Mutating a nanobody against molybdopterin synthase

The target is molybdopterin synthase catalytic subunit 2 from Actinomycetes.

Target sequence: MTLVLRAAVTDQPISLADHEELVSHESAGAIVGFVGTIRNHDGGRQVTRLEYSAHPTAAQVLAEVVAEVAEQSSGVRAVAASHRIGVLQIGEAALVAAVAADHRRAAFATCAQLVDTIKERLPVWKHQFFDDGSDEWVGSA

Starting nanobody, numbered sequentially: QVQLVESGGGLVQAGGSLRLSCAASGSTSSIFYMGWYRQAPGKQRELVAAIYRGVLIYYADSVKGRFTLSRDNAKNTVYLQMNSLKPEDTAVYYCNVIAKKKYWGQGTQVTVSS

Folding the sequences together gives this model.
């Protein structure tokens, strides 16, 4: 049974290292992590900062997604994921995920599935600010 | 640009019903969020109900079971059916739509008398 050790939507800074430590176990042969950071460009335009907003059900949806991926996993010991909301600067982490598994193949496969599923289903959206003073809303993560 | 037309407010006795309408026009293809907020005198504006990406509907606890949000996708219109109205539902109701920009309606007054 794969443990879900964290599934959090938070306005506080998030850390890949903290999630990797959380899922660590002496019997896990592999840990795979992912960090989604704020890039300095989008669509050929320079991004200066970004605000994430969340549907009021986002924490529940994240918990459901992480639990579903954990249930479908094989050879995985623990998973953890967090998505940050609020104002983020360039280079800050918006999404972190960590997977501890018996072997590397299961860790990679499950982490990829987890990240892809979160990005598809989590009801968060963003407000991007560009260096020309303009701004836009985008309805997805 | 998106333009919003709100309608359906008014005066009603407690226990009555009203249906609010918000029709969006203009550059509507990128709309991903439509909803209603309300603001009573001396209070902060609060979210009442919203629909995200045409699928996820949220209701504030204070209106669950009494209010129903629905959408006519062909007309880019959301409706708020308000049943079993109480004096504490008295407020100005604002339509909120998010596409590339965030848009607010001018507001429509709902007054519920005893």

All structures and mutation effects here come from a model's predictions and have not been measured.

Trial 1 combines Y52L in CDR2 with K100E in CDR3, and is predicted to bind far worse than its parent, the starting nanobody. Y52 lies against the target's H55, P123 and W125 and hydrogen-bonds to the backbone of V124 and G139. Leucine loses H55 and those bonds, although the binder's R53 picks them up. E100 keeps its backbone bond to the target's W137, but brings negative charge to a loop that binds the acidic D135. Either mutation could be responsible.

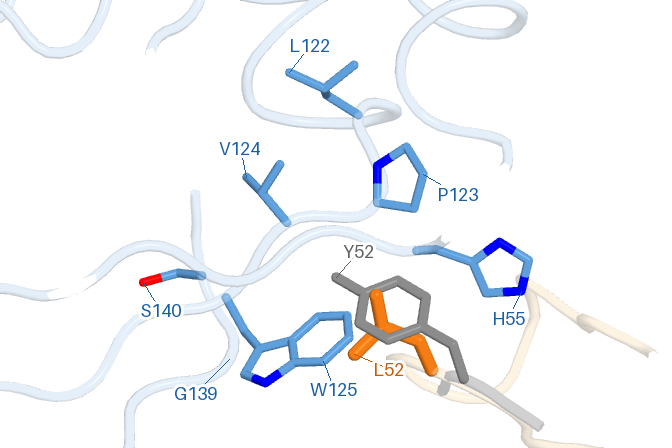
Y52L, with the old side chain in gray, the new one in orange and target residues, including H55, P123 and W125, in blue. Only one of the repeated predictions is pictured each time, with dashes for its possible hydrogen bonds; the description keeps to bonds found in a majority of the models.

In trial 2, R53Q in CDR2 is predicted to impair binding. The arginine only brushes the target's E120, G139 and S140. Glutamine no longer reaches E120, and the binder's Y52 shifts a hydrogen bond from the backbone of G139 to that of S140. A long, positive side chain may be useful near the acidic E120 even without close contact.

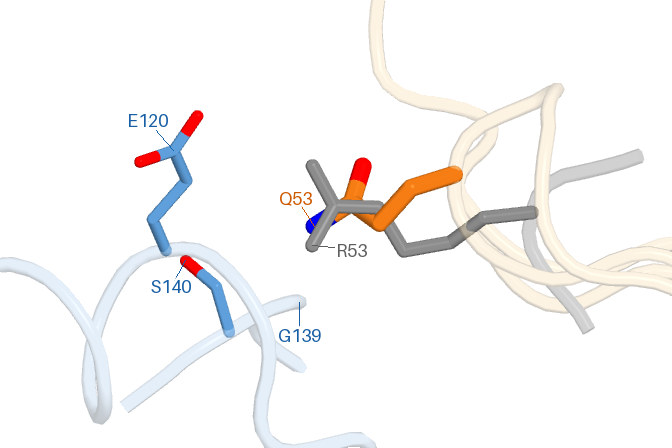
R53Q with the target's E120, G139 and S140.

Trial 3 makes F32L in CDR1, and the predicted effect is strongly negative. F32 nestles against the target's W125, W137, V138 and G139, and with leucine the model cannot place the nanobody reliably. Leucine is hydrophobic too, so this tryptophan-rich patch probably needs the broad, flat face of a ring.

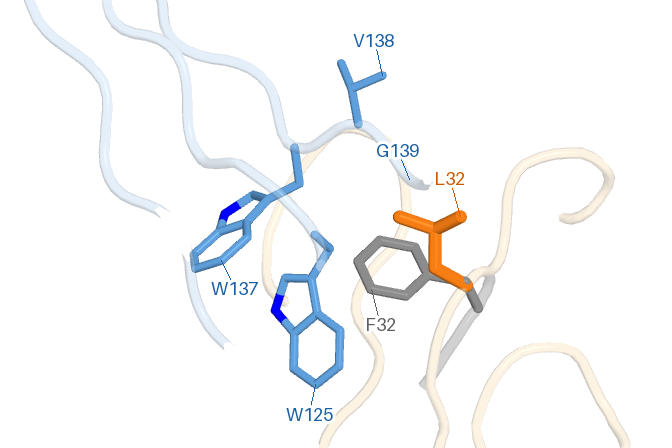
F32L with the target's W125, W137, V138 and G139.

Trial 4 pairs Y52T with K101V and is much less likely to bind, by the model. No dependable arrangement emerges. Threonine is probably too short to span the target's H55, P123 and W125, while valine in CDR3 cannot form the salt bridge that K101 makes with the target's D135. The two costs cannot be separated.

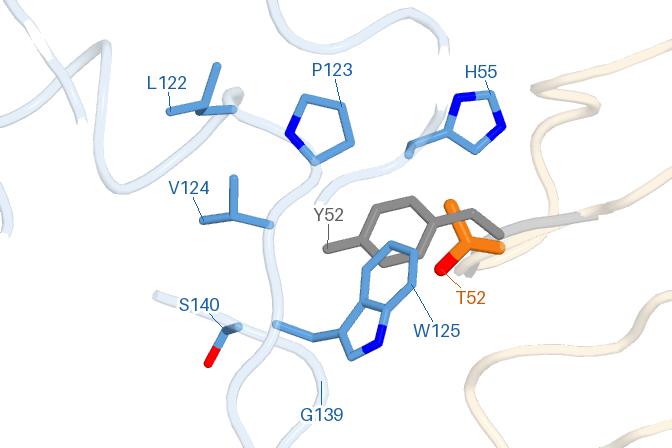
Y52T overlaid on the parent's pose, near the target's H55, P123 and W125.

F32P and Y58L, in trial 5, are predicted to be highly deleterious, leaving the binding mode uncertain. Proline removes the ring that meets the target's tryptophans and may distort CDR1. Leucine replaces a CDR2 tyrosine that rests on the target's P56. Given F32L, the mutation at 32 could be enough to explain this.

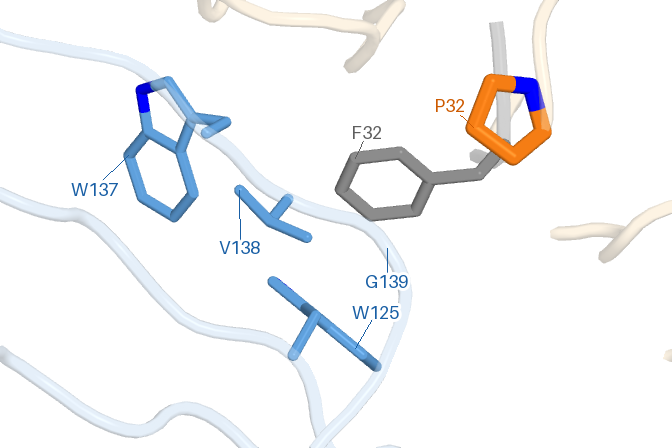
F32P overlaid on the parent's pose, near the target's W125, W137, V138 and G139.

Trial 6 brings together F32Y, Y52F and Y58G, and is predicted to bind better. Y32 keeps the target's W125, V138 and G139 but loses W137. F52 retains its contacts with H55, P123 and W125, while the binder's R53 takes over the bond to the G139 backbone. With the bulky Y58 gone, the backbones of the binder's G58 and A50 hydrogen-bond to the target's H55, and framework residue L47 meets P56. Glycine may let this target loop settle closer, offsetting the loss of the binder's K101 bonds to D135, though no mutation is tested alone. This design becomes the parent.

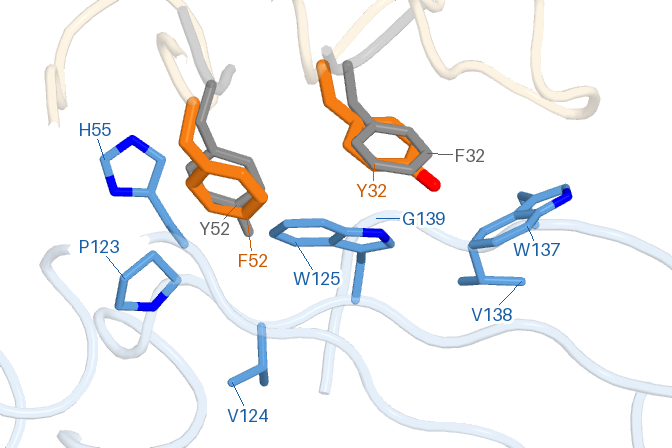
Y52F and F32Y with the target's H55, P123, W125 and W137.

Trial 7 changes CDR2 with I51V, F52K and L56V, and predicted binding falls sharply. The model finds no convincing complex. In the parent, I51 only grazes the target's H55, while L56 leans on V61 and P123. Both get shorter, but the likeliest problem is lysine, which puts a charge where F52 covers the largely nonpolar P123 and W125.

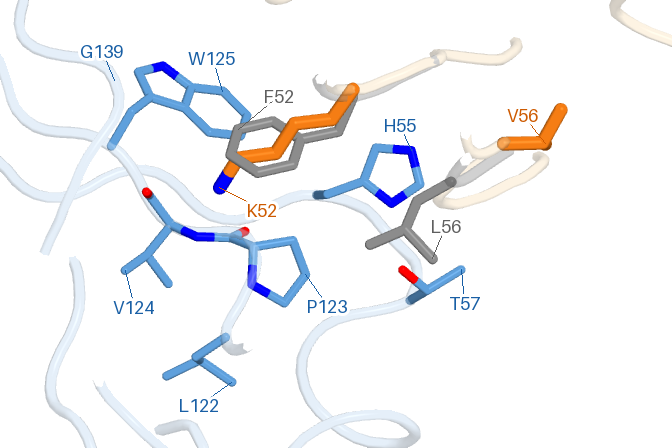
F52K and L56V overlaid on the parent's pose, near the target's H55, P123 and W125.

With Y32R alone, trial 8 is predicted to bind much worse, and its orientation on the target is unresolved. Arginine can stack on tryptophan, but here it apparently cannot replace a ring against the target's W125, V138 and G139, perhaps because burying its charge costs too much.

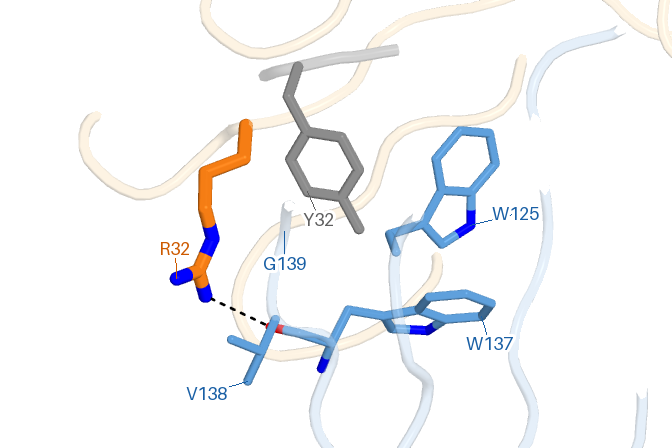
Y32R with the target's W125, W137, V138 and G139.

Trial 9 introduces F52I, R53N and K102E, which are predicted to impair binding severely. The model settles on no clear fit. The mutations remove the ring at 52, the arginine that bonds to the target's G139 backbone, and a CDR3 lysine lying against the target's W137. Any of these losses could matter.

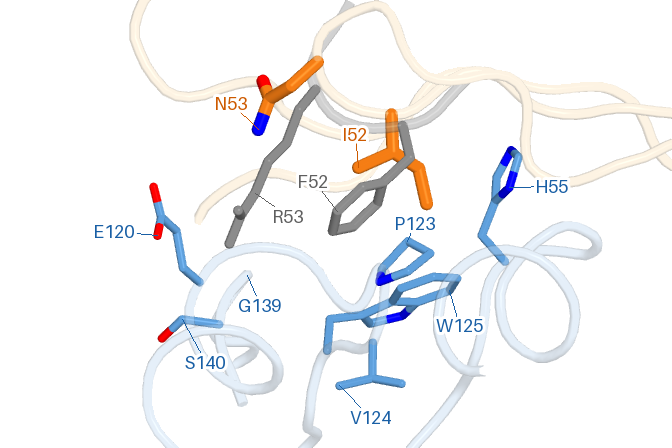
F52I and R53N overlaid on the parent's pose, near the target's H55, E120, W125 and G139.

In trial 10, L56N in CDR2 is predicted to be beneficial. Asparagine keeps leucine's backbone hydrogen bond to the target's H55 and its contact with P123, and it trades contact with V61 for side-chain contact with H55. The binder's F52 also now reaches the target's V124. A compact polar group may suit the histidine better and let CDR2 seat more snugly. L56N is carried into the new parent.

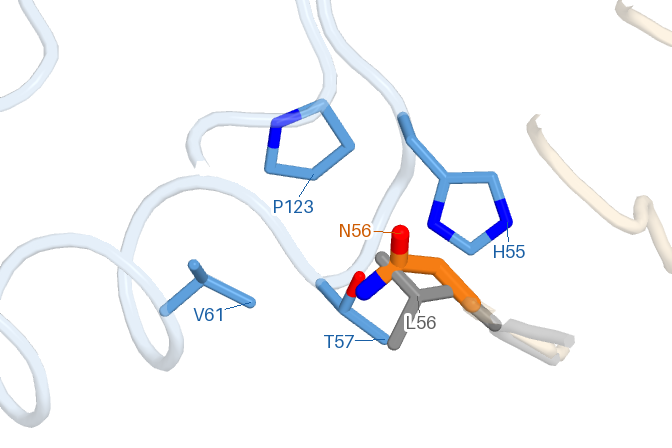
L56N with the target's H55, T57, V61 and P123.

Trial 11 tests Y59A in CDR2, and the model makes it far less likely to bind. Y59 has only a glancing contact with the target's P56, and alanine has no lasting one, which hardly explains the result. The changes lie elsewhere: the binder's A50 and F52 lose their hold on H55, and F52 leaves V124, despite new hydrogen bonds from Y32 and Y33. Y59 may support the shape of CDR2.

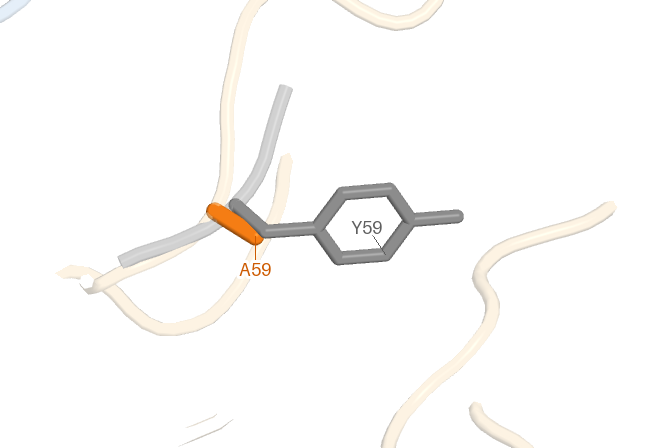
Y59A, with the parent overlaid on the new pose and no target residue close enough to be drawn.

For Y32K, in trial 12, the predicted effect is again strongly negative, with no trustworthy placement. Lysine offers a flexible, charged chain where tyrosine presents a flat face to the target's W125, V138 and G139. Together with leucine and arginine, it suggests that this position needs an aromatic ring.

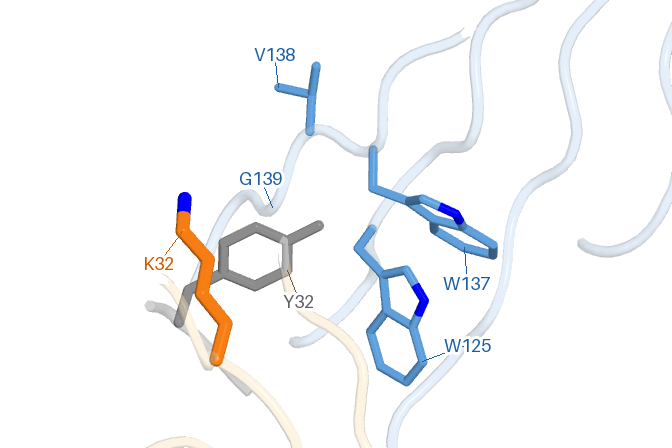
Y32K with the target's W125, W137, V138 and G139.

Trial 13, A99I in CDR3, is predicted to be very deleterious, and the model cannot locate the binder with confidence. A99 makes only marginal contact with the target's W137, so lost contacts explain little. A bulky, branched side chain might disturb CDR3 just beside the backbone bond from K100 to that tryptophan.

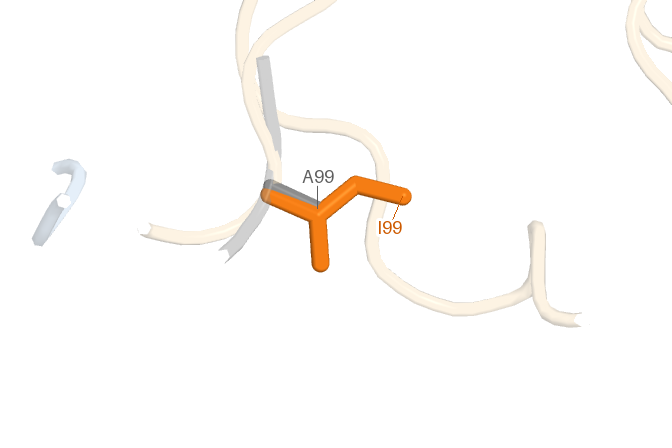
A99I overlaid on the parent's pose, with no target residue close enough to be drawn.

Trial 14 combines I51E, I57V and I98M, and is predicted to bind far worse. M98 in CDR3 keeps isoleucine's contacts with the target's W125 and W137. In CDR2, V57 gains a backbone bond to the target's T57 and contact with V61, while E51 loses a faint touch on H55. The binder's A50 and F52 also let go of H55 as Y33 and L47 move onto it. Position 51 usually faces into the nanobody fold, so a charge there may unsettle CDR2, though this is not isolated.

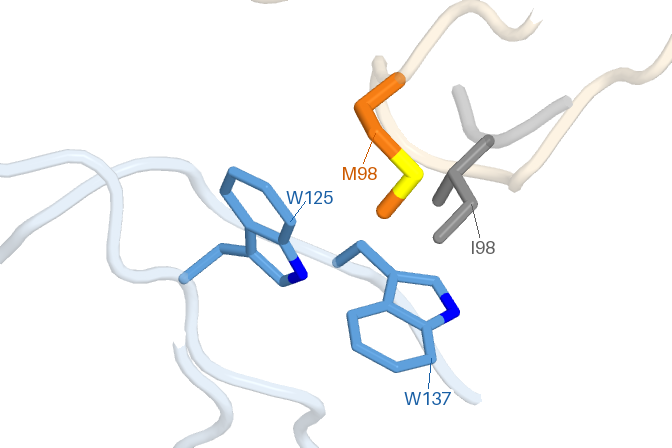
I98M with the target's W125 and W137.

Trial 15 makes Y32F and K100R, and is predicted to improve binding. Restoring phenylalanine recovers contact with the target's W137 while keeping W125, V138 and G139, though the binder's I98 slips off W125. R100 preserves the parent lysine's salt bridge to the target's E136 and its backbone bond to W137, but comes close to the like-charged R45. Fuller coverage of the tryptophans is a plausible explanation, although either mutation could contribute. Both pass into the new parent.

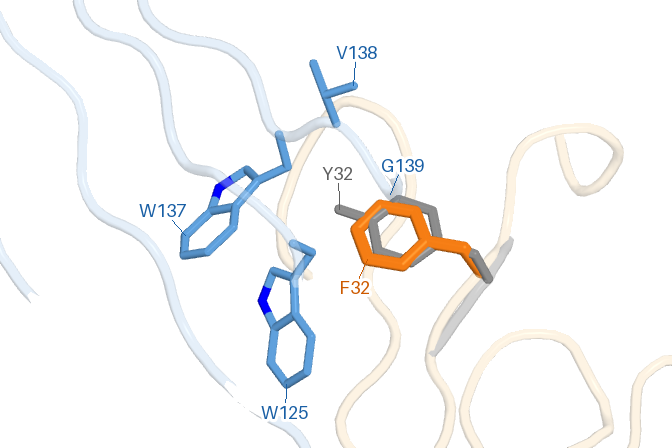
Y32F with the target's W125, W137, V138 and G139.

In trial 16, Y33W and F52S are predicted to make binding much worse, and no reliable complex forms in the model. Y33 in CDR1 sits against the target's W125, where tryptophan may be too large. Serine strips away the ring that covers H55, P123, V124 and W125, which could be sufficient by itself.

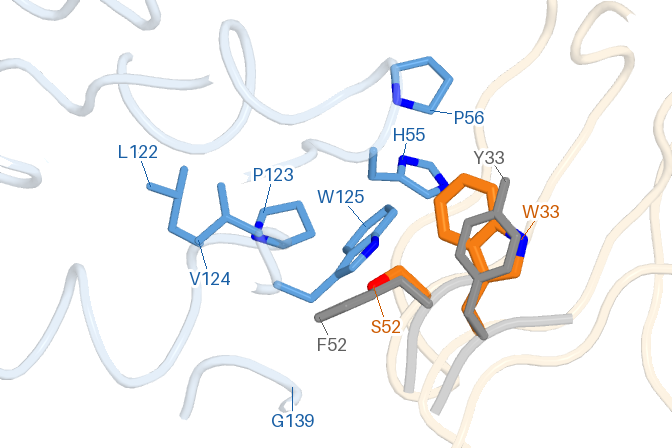
F52S and Y33W near the target's H55, P123, V124 and W125.

The best design overall comes from trial 15 and differs from the start by Y52F, L56N, Y58G and K100R. It has a confidently modelled interface and is predicted to bind far better than the starting nanobody.

Final sequence: QVQLVESGGGLVQAGGSLRLSCAASGSTSSIFYMGWYRQAPGKQRELVAAIFRGVNIGYADSVKGRFTLSRDNAKNTVYLQMNSLKPEDTAVYYCNVIARKKYWGQGTQVTVSS

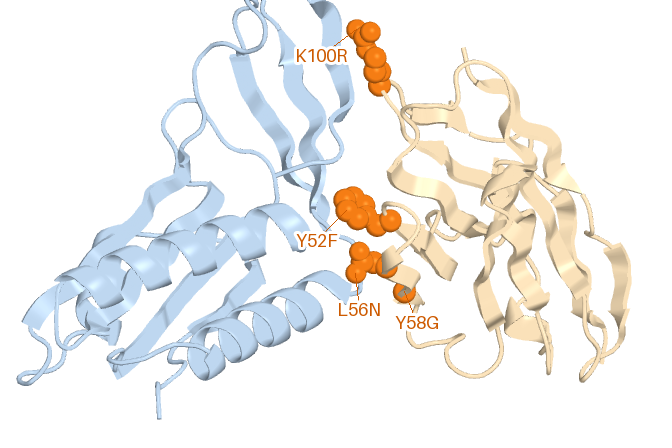
The final complex, with the target in pale blue, the binder in pale orange and side chains that differ from the start as orange spheres.

The predictions favor a binder that covers the target's W125 and W137 with aromatic rings. Binder position 32 takes phenylalanine or tyrosine, with Y33 alongside, while leucine, arginine and lysine there each do badly. Position 52 also appears to need a ring, spanning the target's H55 to W125, although every nonaromatic replacement comes with other mutations. Around the target's H55, the favored arrangement has asparagine at binder position 56 and glycine at 58, with backbone hydrogen bonds holding the histidine.

At the edges, the predictions favor positive side chains: the binder's R53 near the target's E120 and G139, and R100 and K101 paired with E136 and D135. The backbone at 100 bonds to the target's W137, which the binder's I98 and K102 also touch. Designs that put glutamate into CDR3 fare poorly, though never as single mutations. Light contact is no sign that a position is free to change, since the predictions also argue against shortening R53, truncating Y59 or enlarging A99.